Nanobody replacements at the surface of a BrnT family toxin

A phenylalanine at the end of a helix stands out on this target, a BrnT family toxin from Pseudomonadota: the starting nanobody gathers its framework and CDR2 around the ring. All structures and binding effects here are computed predictions, not experimental measurements.

Target sequence: MEFEWDEAKRLSNFEKHGIDFVDVGDIWKRPRLDYYVIDFQHGERRVTAIGTINDDDRIVAVVYTMRDRVTRIISLRRARRYERKDYQNAFGRGT

Starting binder: EVQLVESGGGVVQPGGSLRLSCVASRIDYVLATVAWYRQTPGNQRDWLATIMTDSIAYYADSVKGRFTVSRDNAKNTVYLQMNSLRPEDTALYYCRDFNEGYWGQGTLVTVSS

Numbering runs sequentially along each chain, without an antibody scheme. The phenylalanine is target Phe91, and the site also includes a target loop running from Arg30 to Phe40. Replacements are always in the binder, and each mutant is compared with the working design, the best one so far.

1. Binder Val30 and Thr33 in CDR1 touch target Tyr36 and Leu33–Asp34 respectively. Tyr58 in CDR2 rests on target Pro31 and Phe91, and Phe98 in CDR3 on target Leu33, Asp86, Asn89 and Ala90. Following Val30→Thr, Thr33→Asn, Tyr58→His and Phe98→Asp, how does predicted binding compare? It is worse. The binder changes pose, with Asp98 beside target Pro31 and Arg32 and His58 on the helix, while Thr30 and Asn33 touch little. Lost nonpolar packing may be responsible.

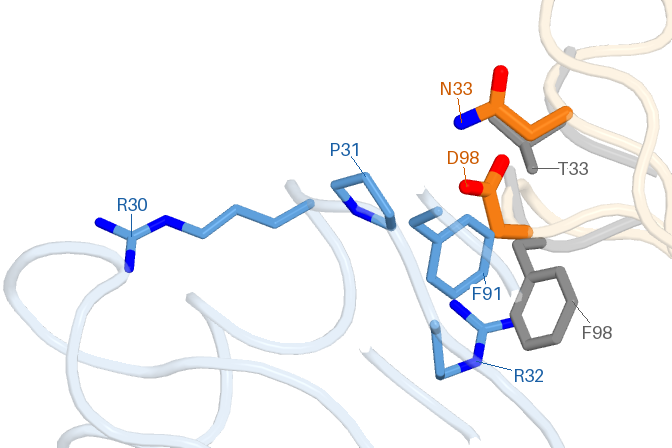
Phe98→Asp and Thr33→Asn near target Pro31, Arg32 and Phe91, with the old binder laid onto the new pose (old side chains gray, new ones orange, target residues blue). Only one of the repeated predictions is pictured each time, with dashes for its possible hydrogen bonds; the text follows the consensus of the predictions, so the two can differ.

2. Binder Asn99 in CDR3 lies against target Tyr36 and hydrogen-bonds to its backbone. Does Asn99→Ser make the binder less effective? No, it is predicted to be more effective, and the replacement is kept. Serine preserves the bond, and binder Phe98 gains contact with target Tyr35. The smaller side chain may let CDR3 settle closer.

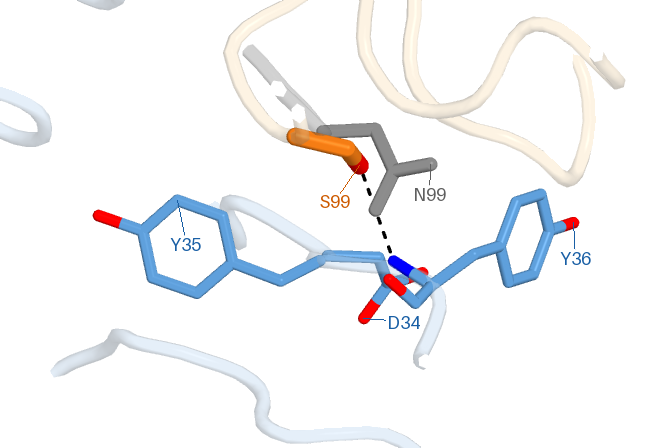
Asn99→Ser beside target Asp34, Tyr35 and Tyr36.

3. Binder Val30 leans on target Tyr36, while Ile56 in CDR2 has no steady partner. Does the Val30→Ile, Ile56→Arg mutant bind more tightly than the working design? Yes, in the prediction, and both replacements carry forward. Ile30 offers the same tyrosine a larger nonpolar surface. Arg56 hydrogen-bonds to the backbone of target Trp28, though it sits near the like charge of target Arg32. Either could supply the gain.

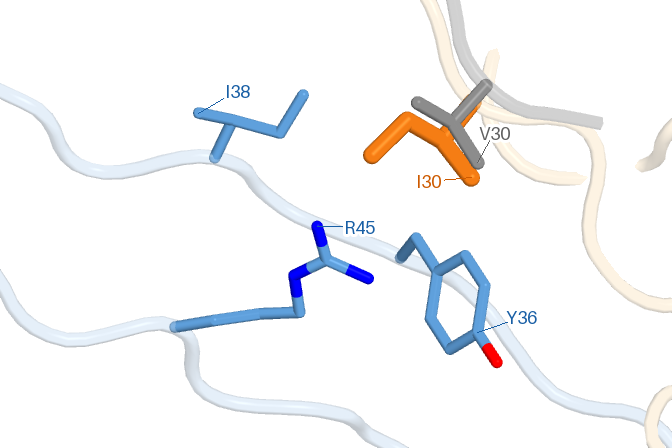
Val30→Ile near target Tyr36, Ile38 and Arg45.

4. In CDR1, Ala32 touches target Asp34 and Tyr36, and Val34 has no steady contact. In CDR3, Phe98 meets target Leu33, Tyr35 and the helix, and Gly101 has no partner. How does predicted binding compare after Ala32→Gly, Val34→Thr, Phe98→Tyr and Gly101→Asn? It is better, and all four join the working design. Tyr98 adds a hydrogen bond to the backbone of target Ala90. Gly32 only grazes the target, and Thr34 and Asn101 stay clear. Binder Ile30 leaves target Tyr36, Tyr29 settles on target Tyr36 and Ile38, and Asp28 pairs its backbone with target Asp39. Glycine may permit this rearrangement, but no replacement is isolated.

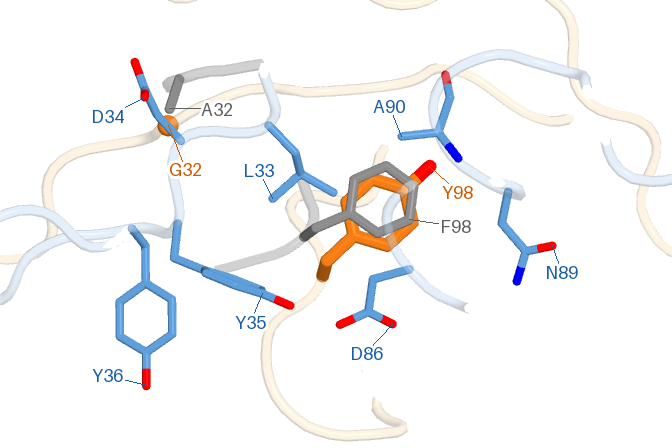
Phe98→Tyr and Ala32→Gly among target Leu33, Tyr36, Asn89 and Ala90.

5. Binder Thr33 packs against target Leu33 and hydrogen-bonds to the backbone of target Arg32 and Asp34. Does Thr33→Ser weaken binding? Yes, the predicted loss is large. Serine keeps those contacts, so they do not explain it. Elsewhere, packing on target Ile38, Ala90 and Phe91 is lost, suggesting that threonine's methyl group helps seat the wider interface.

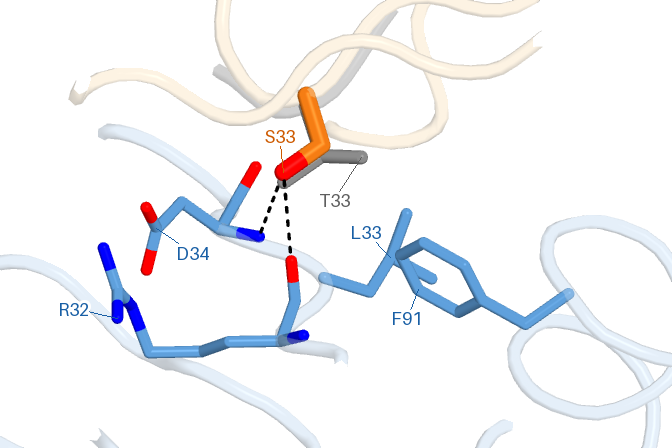
Thr33→Ser beside target Arg32, Leu33, Asp34 and Phe91.

6. Binder Gly32 grazes target Asp34–Tyr36, and Asp97 in CDR3 grazes target Tyr36. Thr50 in CDR2 and Tyr98 both pack on the target helix and hydrogen-bond to Ala90 there. Is binding tighter with Gly32→Ala, Thr50→Val, Asp97→Phe and Tyr98→Ala? No, it is predicted to be far weaker. Ala32 and Ala98 touch target Tyr35, Val50 retains only target Ala90, and Phe97 finds no partner. Losing both hydrogen bonds and the ring probably loosens the hold on the helix.

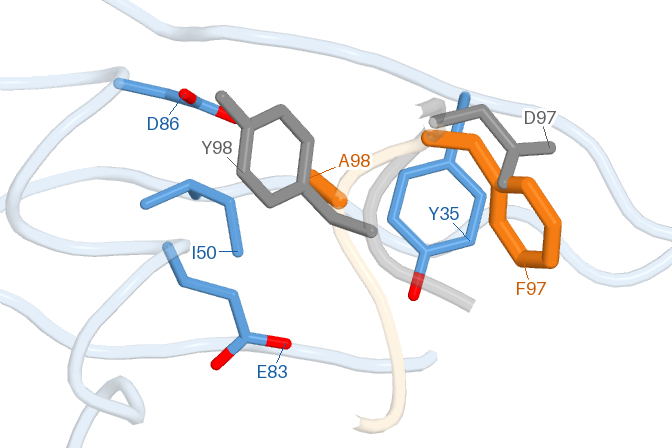
Tyr98→Ala and Asp97→Phe near target Tyr35, Glu83 and Asp86, with the old binder laid onto the new pose.

7. Binder Tyr29 covers target Tyr36 and Ile38, and Tyr58 covers target Pro31 and Phe91. Asp54 in CDR2 and Asp97 merely brush target Arg32 and Tyr36 respectively. What follows from Tyr29→Trp, Asp54→Pro, Tyr58→Arg and Asp97→His? Predicted binding is much worse. No reliable pose emerges, so the cause is uncertain, though arginine may suit the nonpolar patch poorly.

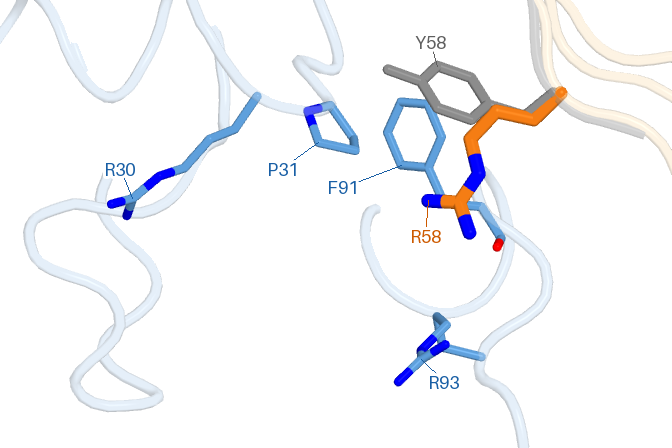
Tyr58→Arg near target Arg30, Pro31 and Phe91, with the mutant laid onto the earlier design's pose.

8. Binder Thr33 hydrogen-bonds to the backbone of the target loop beside Leu33. Does Thr33→Val make the binder less effective? Yes, far less in the prediction, with no dependable pose. Valine has threonine's shape but lacks its hydroxyl. Together with the serine result, this suggests that the position needs both hydroxyl and methyl.

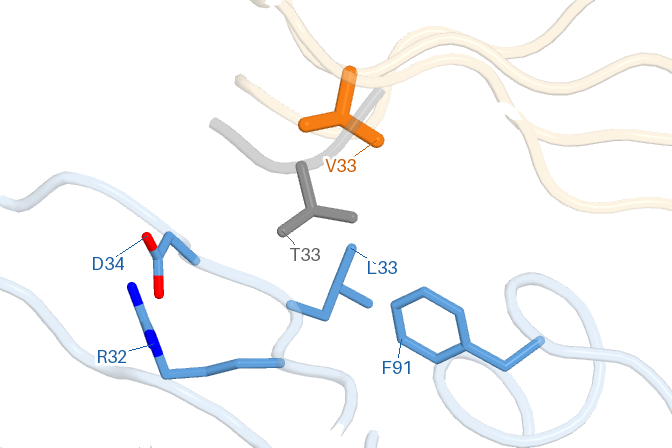
Thr33→Val beside target Arg32, Leu33 and Asp34.

9. Binder Gly32 lies lightly against target Asp34–Tyr36. Does the Gly32→Tyr mutant bind more tightly? No, its predicted binding is much weaker. The ring packs on those residues and target Val47, but binder Asp28 and Ile30 lose their backbone bonds to target Asp39 and Val37. The bulk probably pries CDR1 away, outweighing the added contacts.

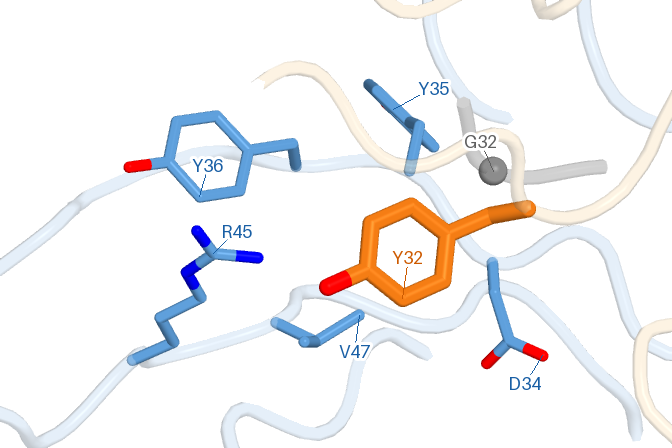
Gly32→Tyr among target Asp34, Tyr35, Tyr36 and Val47.

10. Binder Met52 in CDR2 spans target Pro31, Arg32 and Phe91. How does predicted binding compare after Met52→Asn? It is far worse. Asparagine hydrogen-bonds to the backbone of target Arg32, and binder Arg96 gains a salt bridge to target Asp86, but methionine's packing disappears and CDR1 loses contacts. A short polar side chain seems unable to cover this nonpolar patch.

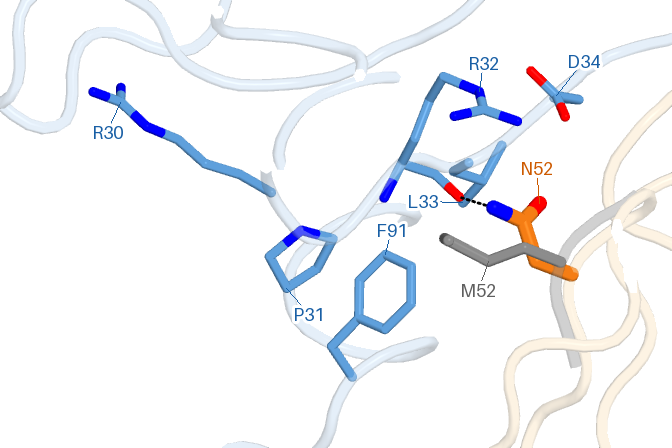
Met52→Asn near target Pro31, Arg32 and Phe91.

11. Binder Gly32 skims the target loop, Met52 reaches target Pro31 and Phe91, Thr53 in CDR2 hydrogen-bonds to target Arg32 and Asp34, and Tyr98 to target Ala90. Do Gly32→Ala, Met52→Asn, Thr53→Ser and Tyr98→Phe weaken binding? Yes, the model predicts a large loss. Ala32 meets target Tyr36, Asn52 hardly touches anything, Ser53 keeps only the bond to target Asp34, and Phe98 packs without a hydrogen bond. Met52→Asn is costly alone and may account for much of this.

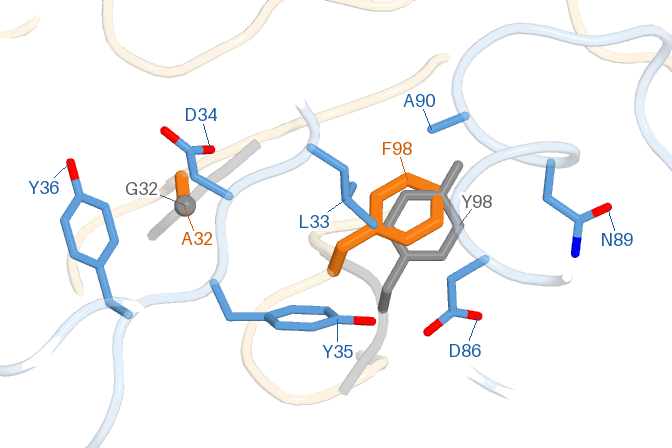
Tyr98→Phe and Gly32→Ala among target Leu33, Tyr35, Tyr36 and Ala90.

12. In CDR1, Arg26 brushes target Ile38 and Phe40, Tyr29 rests on target Tyr36 and Ile38, and Thr33 holds the loop backbone. Binder Tyr98 meets the helix. Is binding tighter with Arg26→Ile, Tyr29→Val, Thr33→Lys and Tyr98→Phe? No, it is predicted to be far weaker, and the pose is unresolved. A long, charged lysine plausibly cannot fit threonine's place, although the other replacements may contribute.

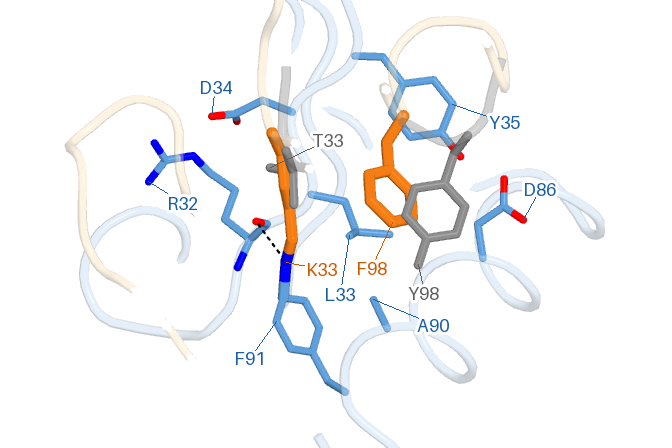
Tyr98→Phe and Thr33→Lys near target Arg32, Leu33, Asp86 and Ala90.

13. Binder Asp28 pairs its backbone with target Asp39, Gly32 skims the loop, Tyr58 lies on target Pro31 and Phe91, and Ser99 touches target Tyr36. How does the mutant with Asp28→Ile, Gly32→Arg, Tyr58→Arg and Ser99→Pro compare? Predicted binding is much worse, with no trustworthy pose. Arg32 in the binder may crowd CDR1 as tyrosine seems to, but the effects cannot be separated.

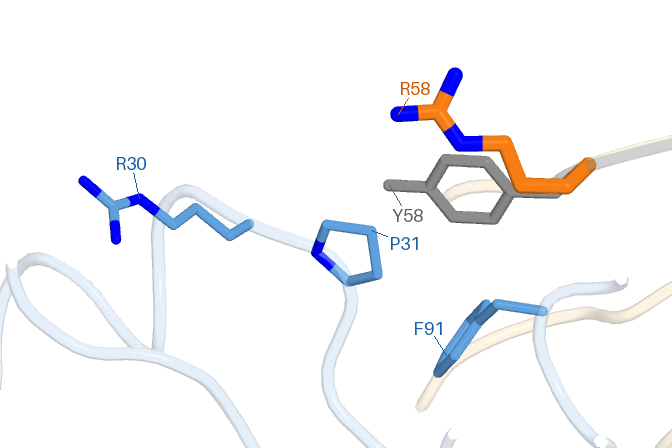
Tyr58→Arg near target Arg30, Pro31 and Phe91, with the mutant laid onto the earlier design's pose.

14. Binder Asp28 and Gly32 lie along the target loop, while Thr33 and Thr53 both hydrogen-bond to target Arg32 and Asp34. Do Asp28→Ile, Gly32→Asn, Thr33→Ile and Thr53→Ile make the binder less effective? Yes, much less by prediction, and it finds no convincing position. Removing two hydroxyls from this polar stretch is a likely contributor.

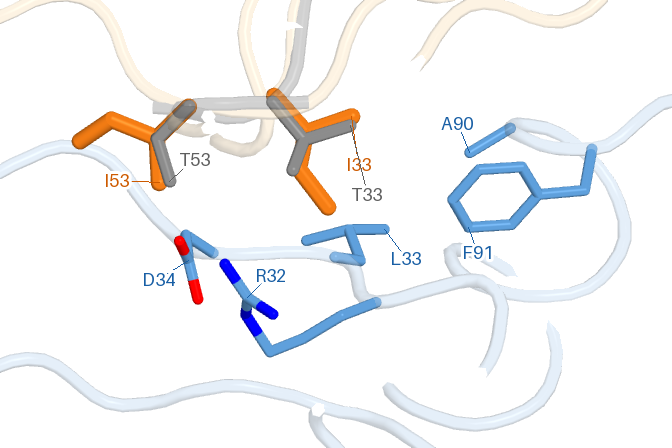
Thr33→Ile and Thr53→Ile near target Arg32, Leu33 and Asp34, with the mutant laid onto the earlier design's pose.

15. Binder Thr33 and Tyr98 both touch target Leu33, and hydrogen-bond to the loop and helix respectively. Does the Thr33→Lys, Tyr98→Leu mutant bind more tightly? No, far less tightly in the model, which cannot place it with confidence. Both hydroxyls are gone, which may release loop and helix together.

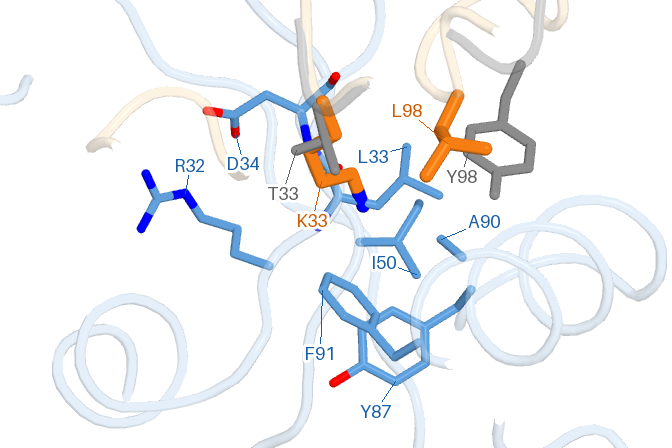
Tyr98→Leu and Thr33→Lys near target Leu33, Ala90 and Phe91, with the mutant laid onto the earlier design's pose.

16. Binder Tyr29 packs on target Tyr36 and Ile38, and Ile30 on target Val37, Asp39 and Arg45. Thr33 and Tyr98 share target Leu33. What follows from Tyr29→Ile, Ile30→Val, Thr33→His and Tyr98→Lys? Predicted binding is far worse, with no settled pose. Losing the threonine could suffice, and two aromatic rings go with it.

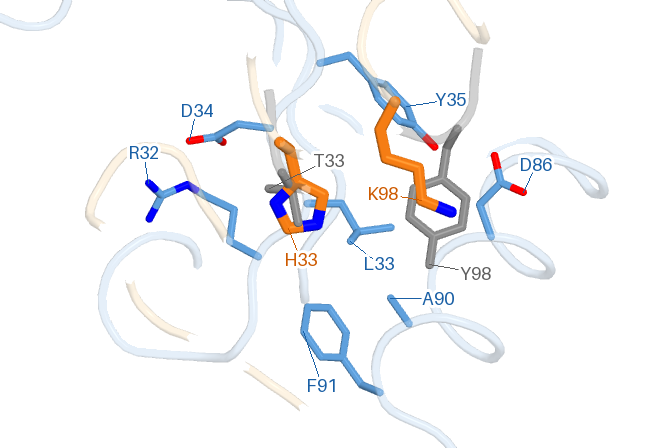
Tyr98→Lys and Thr33→His near target Arg32, Leu33, Asp86 and Ala90.

17. Binder Tyr29 and Gly32 adjoin target Tyr36, Met52 covers target Pro31 and Phe91, and Tyr98 hydrogen-bonds to target Ala90. Do Tyr29→Phe, Gly32→Phe, Met52→Asn and Tyr98→Phe weaken binding? Yes, the predicted drop is large. Phe32 reaches target Val37 and Val47, but Phe29 loses contact and CDR1's backbone bonds to target Val37 and Asp39 vanish. Asn52 trades packing for a hydrogen bond, and Phe98 loses its own. The likely costs of mutants 9 and 10 recur together.

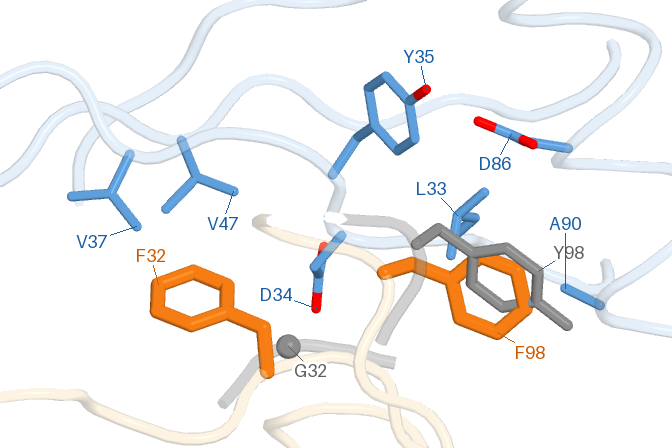
Tyr98→Phe and Gly32→Phe among target Leu33, Val37, Val47 and Ala90.

18. Binder Ile30 pairs its backbone with target Val37 and packs on target Val37, Asp39 and Arg45. Does the Ile30→Leu mutant bind more tightly? No, it is predicted to bind less tightly. Leucine swaps those contacts for target Tyr36, and binder Tyr29 leaves target Ile38. Isoleucine branches closer to the backbone, which may favor the extended shape needed for pairing.

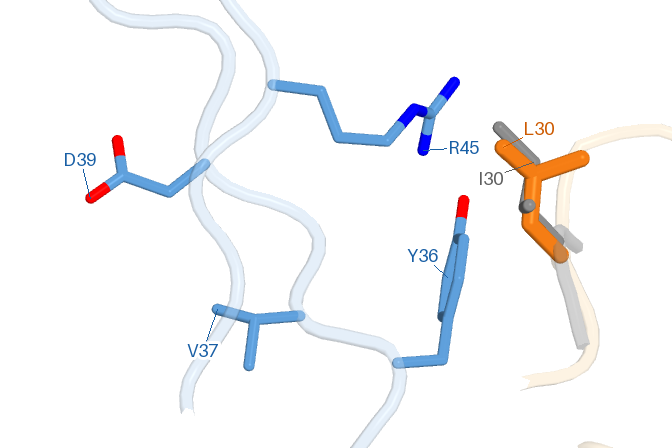
Ile30→Leu near target Tyr36, Val37, Asp39 and Arg45.

The best design overall is mutant 4, which has a confidently modelled interface and is predicted to bind far better than the start. It carries Val30→Ile, Ala32→Gly, Val34→Thr, Ile56→Arg, Phe98→Tyr, Asn99→Ser and Gly101→Asn.

Final binder: EVQLVESGGGVVQPGGSLRLSCVASRIDYILGTTAWYRQTPGNQRDWLATIMTDSRAYYADSVKGRFTVSRDNAKNTVYLQMNSLRPEDTALYYCRDYSENYWGQGTLVTVSS

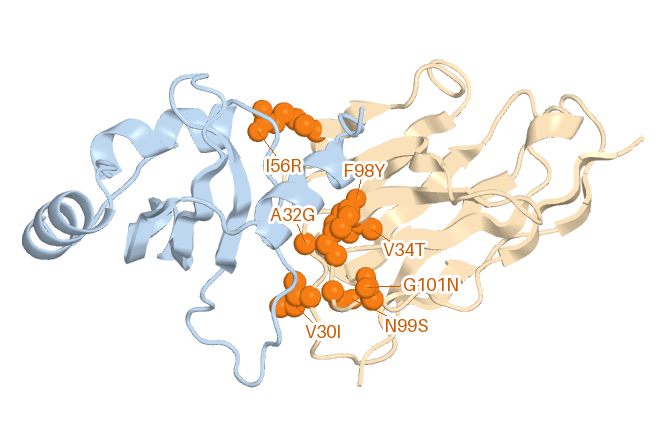
The whole final complex, with the target pale blue, the binder pale orange and side chains that differ from the start as orange spheres.

Along the target loop, the predictions favor a binder that lies close and hydrogen-bonds to the backbone. In the binder, that means threonine at 33, glycine at 32, isoleucine over leucine at 30 and serine over asparagine at 99. Binder Asp28, Tyr29 and Thr53 extend this contact, though none is tested alone.

Around target Pro31, Ala90 and Phe91, the predictions favor nonpolar cover with hydrogen bonds at its edge. Binder Met52 has the clearest support, while Tyr58, Tyr98, Thr50 and framework Tyr37 and Trp47 complete the modelled hold. The changes to avoid are replacing binder Thr33, even with serine or valine, putting a bulky ring at 32, and putting a short polar side chain at 52. Added contacts do not raise predicted binding when they cost CDR1 its backbone pairing with the target.